# A nanobody against OhrB, mutation by mutation

The target was the organic hydroperoxide resistance protein OhrB from Bacillus subtilis.

Target sequence: ALFTAKVTARGGRAGHITSDDGVLDFDIVMPNAKKEGQTGTNPEQLFAAGYAACFGGALEHVAKEQNIEIDSEIEGQVSLMKDESDGGFKIGVTLVVNTKDLDREKAQELVNAAHEFCPYSKATRGNVDVKLELK

Starting nanobody, numbered sequentially rather than by an antibody scheme: QVQLVETGGGLVQPGGSLRLSCTASGFTIDTYDMNWVRQAPGKGLEWLSGIRKFRTNTYYADSVKGRFTISRDNAKNTLYLQMNSLQPDDTAVYFCAREEPGFYGDEIDYWGQGTQVTVSS

Computed backbone of the complex, before any changes:
């Protein structure tokens, strides 16, 4: 492995996370349980943050292979949904990609290539419904 | 058997102070988010304050921030609400409430019987 990130969670979806290096130190508070003045994140937000950052890096990488300097913004949208197949829960993902001034046809090509390269895209392929939207 | 018992209510003059206590049995007080909620005469429930399980994070409704302080004594299995600068519109029944986490949201699963606080000159 190139490196390994370690995060400990205690108390589940009403708990707390801490990374071994102290960079992550957040309460986990579900949106509909959040109290006035309370701050916190949730598993879906954390997944969205990781995926958006990863995808942005993948997009930059594939663009660079074509000698294109890209200035992109990735909005990761992660939804918690009921899973009708077993009565449990699942997630859905939409990545909204803004490539600024880049030609739209080229942008779509790079986004598709990034989706093949991105480790999060590889991890979710065949299981999570991931939609790519070019702004 | 889970039980929450509030004490410390009573009659107090405007500007006065009271400390409410909530003694828990059937569970360890710091293993659940705990809350104070009140109900004034003829009104609905108003959430006032909470304290995080396993942690010391506290949070307050704007209506009581700066005047009320929530705390917990794990050794006594007791939740407290220190109420300062009390005014007549703080008159209410005050409840201790345990919050049960769900997968996509939380619910209050146990309430105390409530303790009456009356602020009157």
């Amino acid at each position: 492995a190139l490196f390994t990130a370690k995060v400990t969670a205690r108390g589940g979806r009403a708990g707390h996370i801490t990374s071994d290096d102290g960079v992550l130190d957040f309460d986990i508070v579900m949106p509909n349980a959040k109290k006035e003045g309370q701050t916190g994140t949730n598993p879906e937000q954390l997944f969205a943050a990781g995926y958006a950052a990863c995808f942005g890096g993948a997009l930059e990488h594939v663009a660079k292979e074509q000698n294109i300097e890209i200035d992109s913004e990735i909005e990761g949208q992660v939804s918690l949904m009921k899973d009708e197949s077993d009565g449990g829960f699942k997630i859905g993902v939409t990545l909204v990609v803004n490539t600024k001034d880049l030609d739209r046809e080229k942008a779509q090509e790079l986004v598709n290539a990034a989706h093949e390269f991105c480790p999060y895209s590889k991890a979710t392929r065949g299981n999570v419904d991931v939609k790519l939207e070019l702004k | 058997q889970v039980q929450l018992v509030e004490t410390g209510g009573g009659l107090v003059q405007p500007g006065g102070s009271l400390r409410l206590s909530c003694t828990a049995s059937g569970f360890t007080i710091d293993t659940y988010d705990m809350n104070w909620v009140r109900q004034a005469p003829g009104k609905g429930l108003e959430w006032l304050s909470g304290i995080r399980k396993f942690r010391t994070n506290t949070y307050y409704a704007d209506s009581v921030k700066g005047r009320f302080t929530i705390s917990r004594d794990n050794a006594k299995n007791t939740l407290y609400l220190q109420m300062n600068s009390l005014q007549p519109d703080d008159t209410a029944v005050y409840f201790c409430a345990r919050e049960e986490p769900g997968f996509y949201g939380d619910e209050i699963d146990y309430w105390g019987q409530g303790t009456q606080v009356t602020v009157s000159s």

Every structure and effect on binding below was computed, so each is a plausible estimate and none is a measurement.

## The CDR2 loop and its neighbours

The first mutant, R52W+F54Q+R55Y, lowered predicted affinity. In the starting binder, R52 hydrogen-bonded to the backbone of target A14, G15 and I28, while F54 lay against target R10 and R55 against target H16. The mutant could not be placed reliably, so no one mutation could be blamed. The start remained the parent sequence, the best design so far.

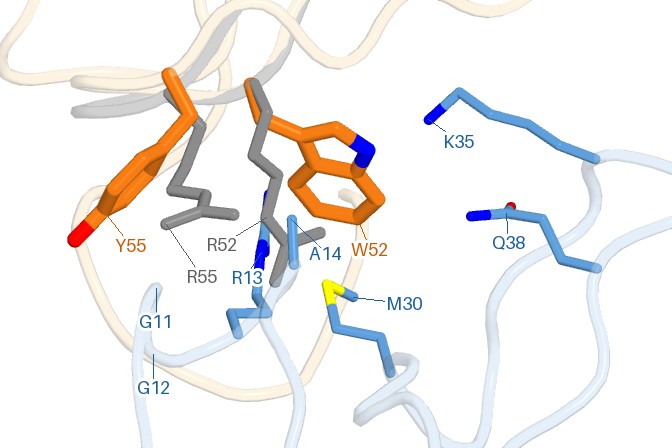
R52W and R55Y near target G11, R13, A14 and M30, with the old binder laid onto the new pose, old side chains gray, new ones orange and target residues blue. Here and below, any dashes link polar atoms that lie close in one sampled model; the text goes by what most predictions agree on, which may be fewer bonds.

R52L+F54Q+R55Q was a predicted loss for binding. It removed two positive charges and an aromatic ring from the same positions. That plausibly weakened the fit around target R10, H16 and D27, but there was no dependable pose to confirm it.

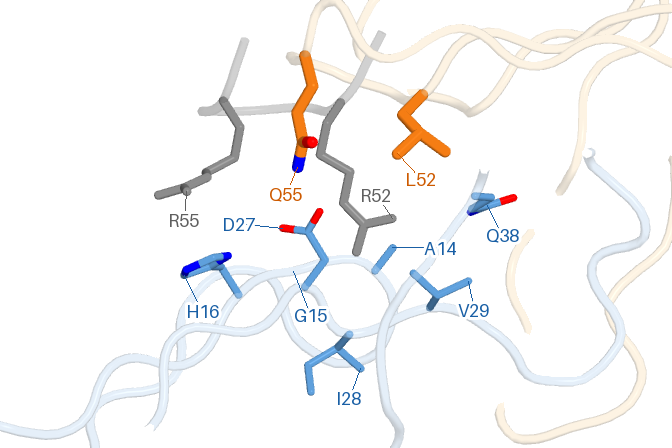
R52L and R55Q with target A14, G15, H16, D27 and I28.

With K53R+G102T+D106S, binding was expected to increase. Binder R53 kept the lysine's hydrogen bond to the backbone of target G11, and F54 gained contact with that glycine. In CDR3, position 102 had no steady partner before or after, and S106 only grazed target A33, where D106 had rested. These contacts did not explain the gain, and all three mutations entered the parent sequence together.

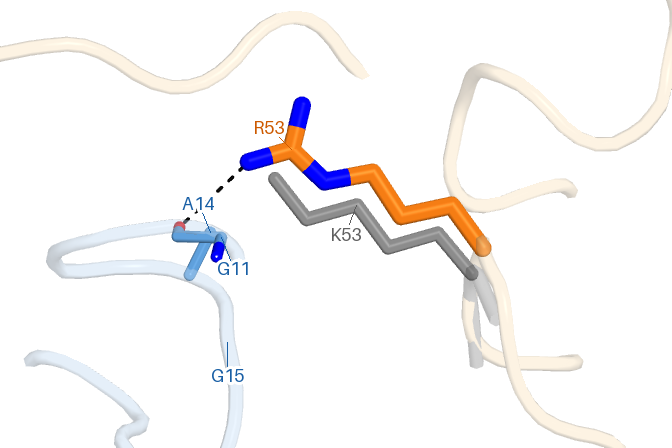
K53R beside target G11, A14 and G15.

F54E left predicted affinity about unchanged. The ring's packing against target R10 and G11 gave way to a salt bridge with R10, while binder R52 lost its salt bridge to target D27. An arginine offers both a flat surface and a charge, which may be why either partner suited target R10. Like every tie, this mutant was set aside.

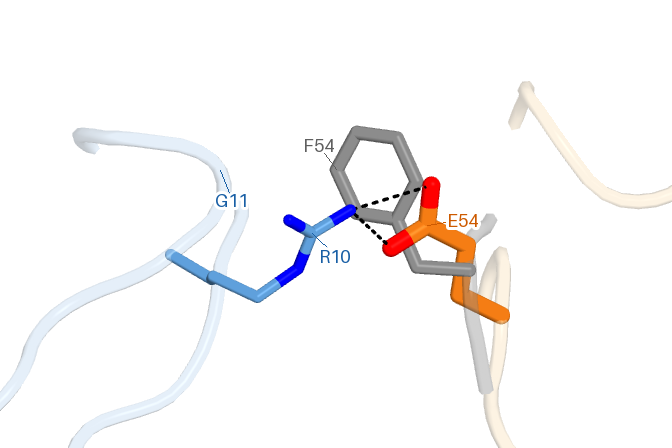
F54E beside target R10 and G11.

Y59S was binding-neutral in the prediction. The tyrosine had hydrogen-bonded to target D27 and leaned on target G37 and Q38, whereas serine reached only Q38. The large ring therefore seemed dispensable, despite its visible contacts.

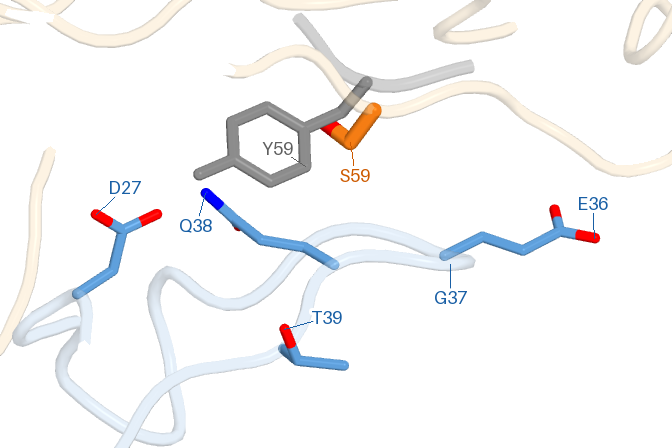
Y59S with target D27, G37 and Q38.

For R52V+F54N+R55Q, binding was expected to fall far below that of the parent sequence. Both arginines had formed salt bridges with target D27, and valine has no side-chain donor to replace R52's hydrogen bonds to the target backbone. Those losses were a likely cause, although the mutant's placement was too uncertain to interpret.

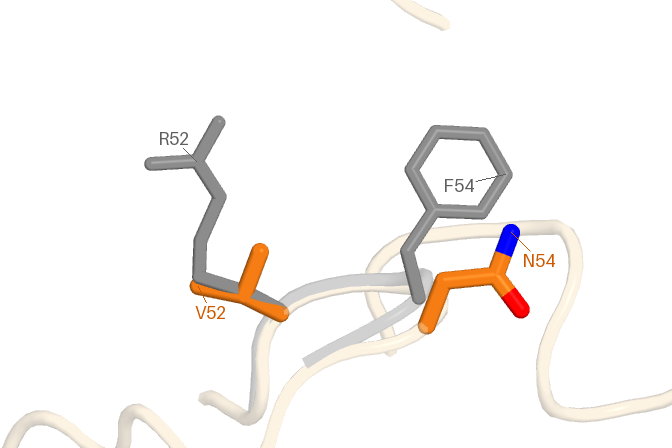
R52V and F54N, with the old binder laid onto the new pose and no target residue near enough to draw.

## The CDR3 loop

P101F raised predicted affinity and was carried forward. Proline had touched only target A14, while phenylalanine also reached target M30 and A33. Methionine and alanine offer nonpolar surfaces that a ring can cover, and this burial probably outweighed binder R52's loss of a hydrogen bond to target A14 and a salt bridge to target D27.

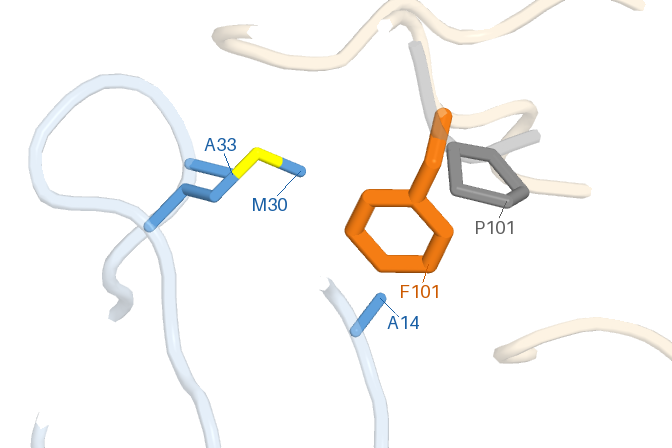
P101F among target A14, M30 and A33.

R55S+T58S+Y104L was computed to be roughly neutral and was not kept. Binder S55 gave up the arginine's contacts with target H16 and D27, and position 58 still had no steady partner. L104 preserved the tyrosine's backbone hydrogen bond to target N32 and its contact with target F89, and added target L80. Gains and losses may have cancelled.

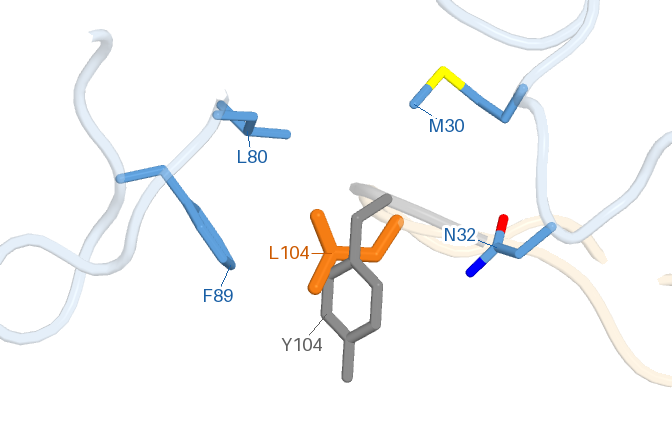
Y104L in the triple mutant, with target M30, N32, L80 and F89.

With Y104L alone, binding was expected to decrease, though with some doubt. Here leucine touched target F89 but missed L80 and lacked the backbone bond to N32. Its fit apparently depended on the rest of the binder, and the parent sequence stayed as it was.

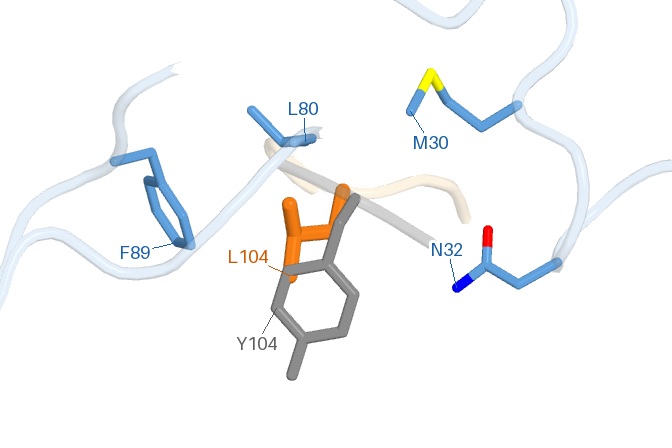
Y104L alone, with target M30, N32, L80 and F89.

R55S+Y104L+G105D raised modelled affinity and became the parent sequence. Binder L104 lay against target L80 and F89 with its backbone bond to N32 intact. S55 only brushed the arginine's former partners, and D105, like the glycine before it, hardly met the target. Aspartate may have restricted the loop's flexibility, but G105D was never tested alone, and the earlier neutral triple also differed at position 58.

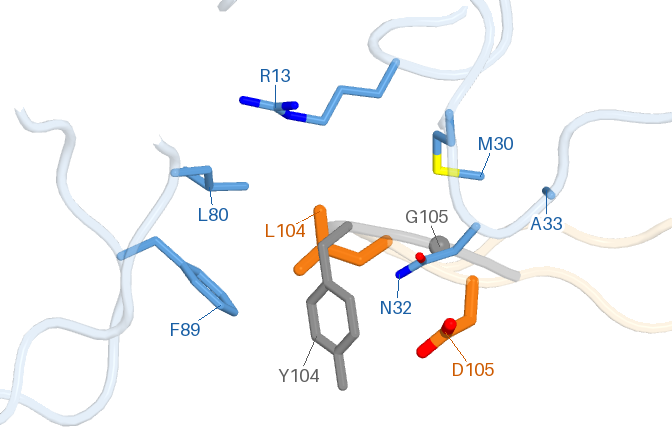
Y104L and G105D with target M30, N32, L80 and F89.

## Across both loops

R52I+F101N+L104R was a large predicted loss for binding. It removed R52's hydrogen bonds to target G15 and I28 and put polar or charged groups where the binder had covered target A14, M30, L80 and F89. That chemistry seemed ill suited to nonpolar surfaces, but no trustworthy pose emerged.

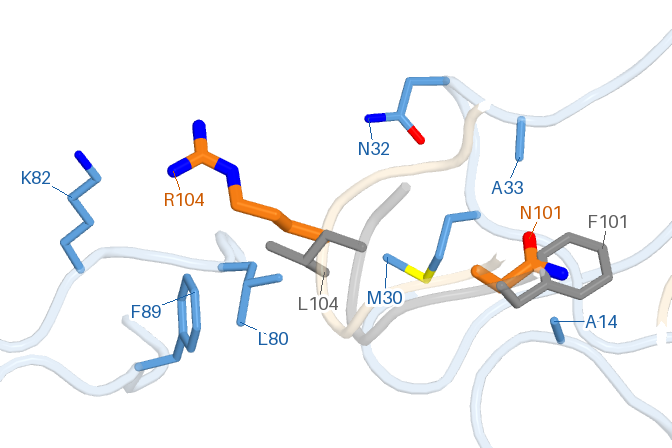
L104R and F101N with target A14, M30, L80 and F89.

With R52F+R53Q+E99Q, binding was expected to drop steeply. In the parent sequence, R52 and R53 had hydrogen-bonded to the target backbone, and E99 had paired with target K35. Neutral glutamine cannot form that salt bridge, though without a reliable structure or single mutants its share of the damage was unknown.

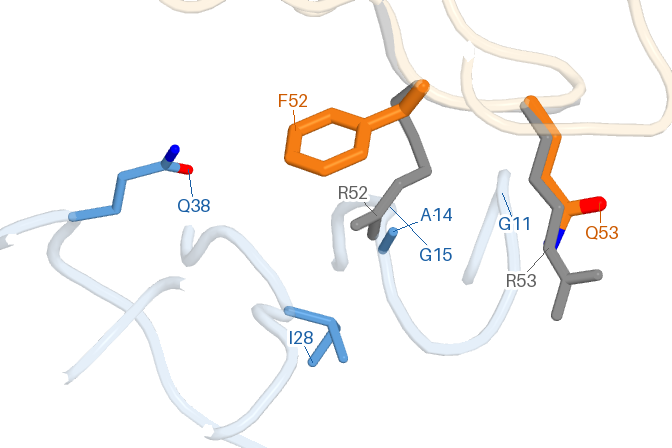
R52F and R53Q near target G11, A14, G15 and I28, with the old binder laid onto the new pose.

F103M kept predicted affinity about the same and was not adopted. Methionine retained the ring's contacts with target R13 and F89 and reached target L80, which binder L104 let go. A flexible hydrophobic chain could apparently stand in for the aromatic ring.

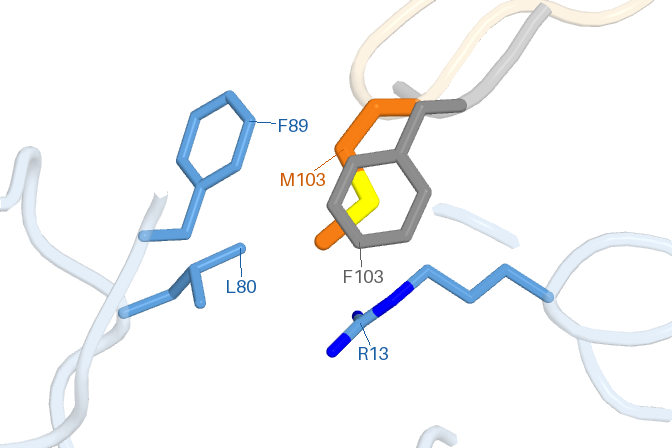
F103M among target R13, L80 and F89.

R52I+Y59H+S106Q was a heavy loss for computed binding, and the mutant had no well-defined placement. Binder Y59 had contacted target K35 and Q38, while S106 had scarcely reached the surface. Losing R52's hydrogen bonds to the target backbone was a reasonable suspicion, but the three effects could not be separated.

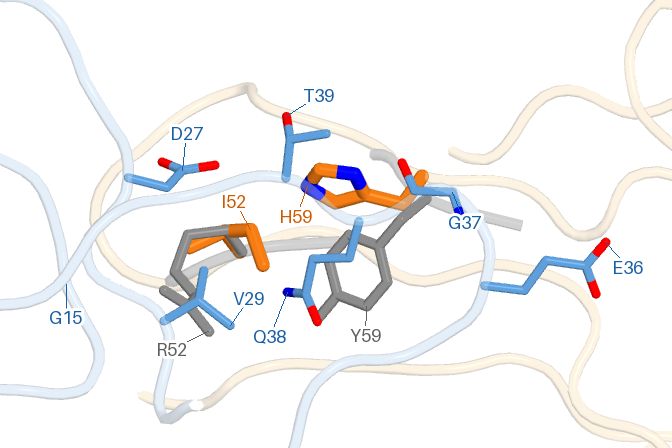
R52I and Y59H with target G15, D27, V29 and Q38.

With F103Q, binding was expected to decrease. Glutamine still touched target F89 but lost R13, and binder L104 lost its backbone bond to target N32. Since the similarly sized methionine had been tolerated, position 103 seemed to need hydrophobic character.

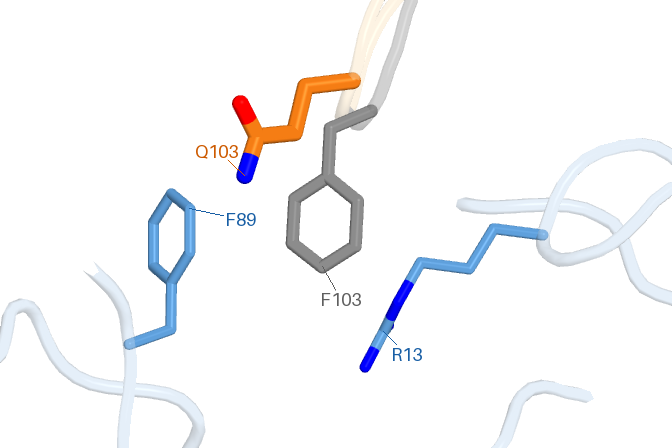
F103Q beside target R13 and F89.

## Within CDR2

T56G raised predicted affinity and joined the parent sequence. Neither residue made steady contact with the target, so the contacts offered no explanation. Glycine permits backbone angles that threonine disfavors, and it may have eased the loop's turn.

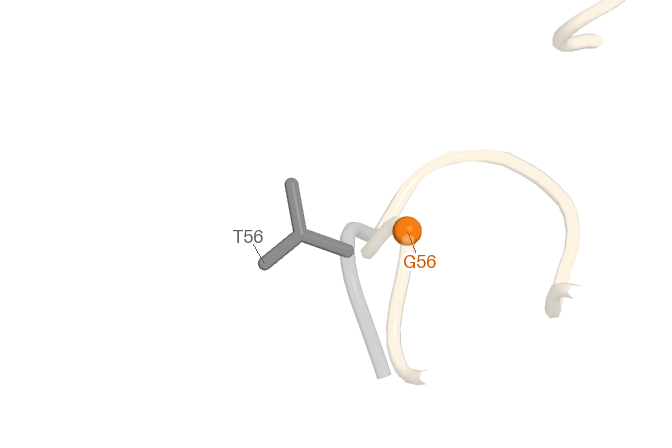
T56G, with no target residue near enough to draw.

R52W was predicted to be binding-neutral, so arginine stayed. Tryptophan kept the contacts with target A14 and D27 and the hydrogen bond to G15, lost the bond to I28, and spread onto G15, V29 and Q38. Binder R53 meanwhile lost its hold on target G11. Every triple mutant that replaced R52 had fared worse, yet this single change suggested that another large hydrogen-bond donor could serve, at least in this parent sequence.

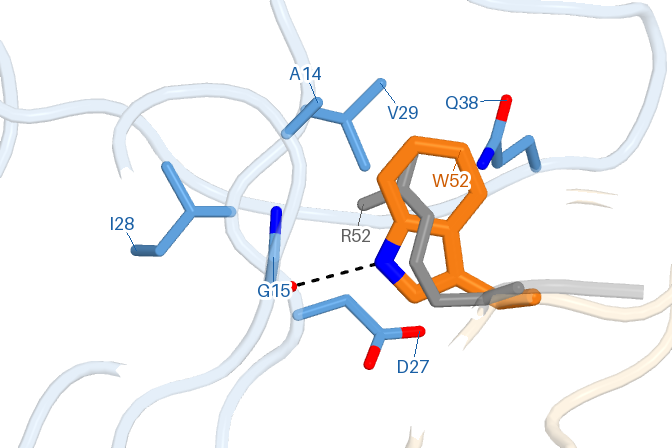
R52W among target A14, G15, D27, I28, V29 and Q38.

## The whole interface

The best design carried K53R+R55S+T56G+P101F+G102T+Y104L+G105D+D106S. It was predicted to bind far better than the start, with moderate confidence in its modelled interface.

Its sequence: QVQLVETGGGLVQPGGSLRLSCTASGFTIDTYDMNWVRQAPGKGLEWLSGIRRFSGNTYYADSVKGRFTISRDNAKNTLYLQMNSLQPDDTAVYFCAREEFTFLDSEIDYWGQGTQVTVSS

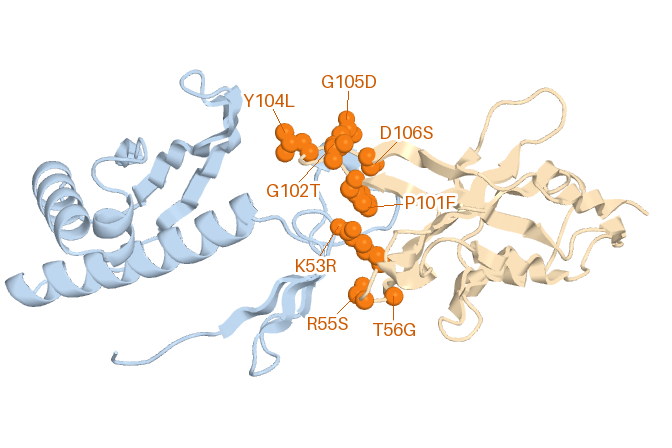
The final complex, with the target pale blue, the binder pale orange and side chains that differ from the start as orange spheres.

The predictions favored hydrophobic side chains in CDR3: phenylalanine at 101 near target A14 and A33, and phenylalanine or methionine at 103 against target R13 and F89. Leucine at 104 covered target L80 and F89, but was part of a gain only alongside R55S and G105D.

In CDR2, they favored a large hydrogen-bond donor at 52 facing the backbone of target G15, and glycine at 56. The best design also held R53 against the backbone of target G11 and A14, and paired CDR3's E99 with target K35, though neither position was tested alone. Binder positions 54 and 59 were more forgiving, accepting glutamate and serine respectively.

The predictions argued against replacing binder residues 52, 54 and 55 together, against combinations that left 52 without a side-chain donor, and against polar replacements in the hydrophobic part of CDR3, most clearly at 103.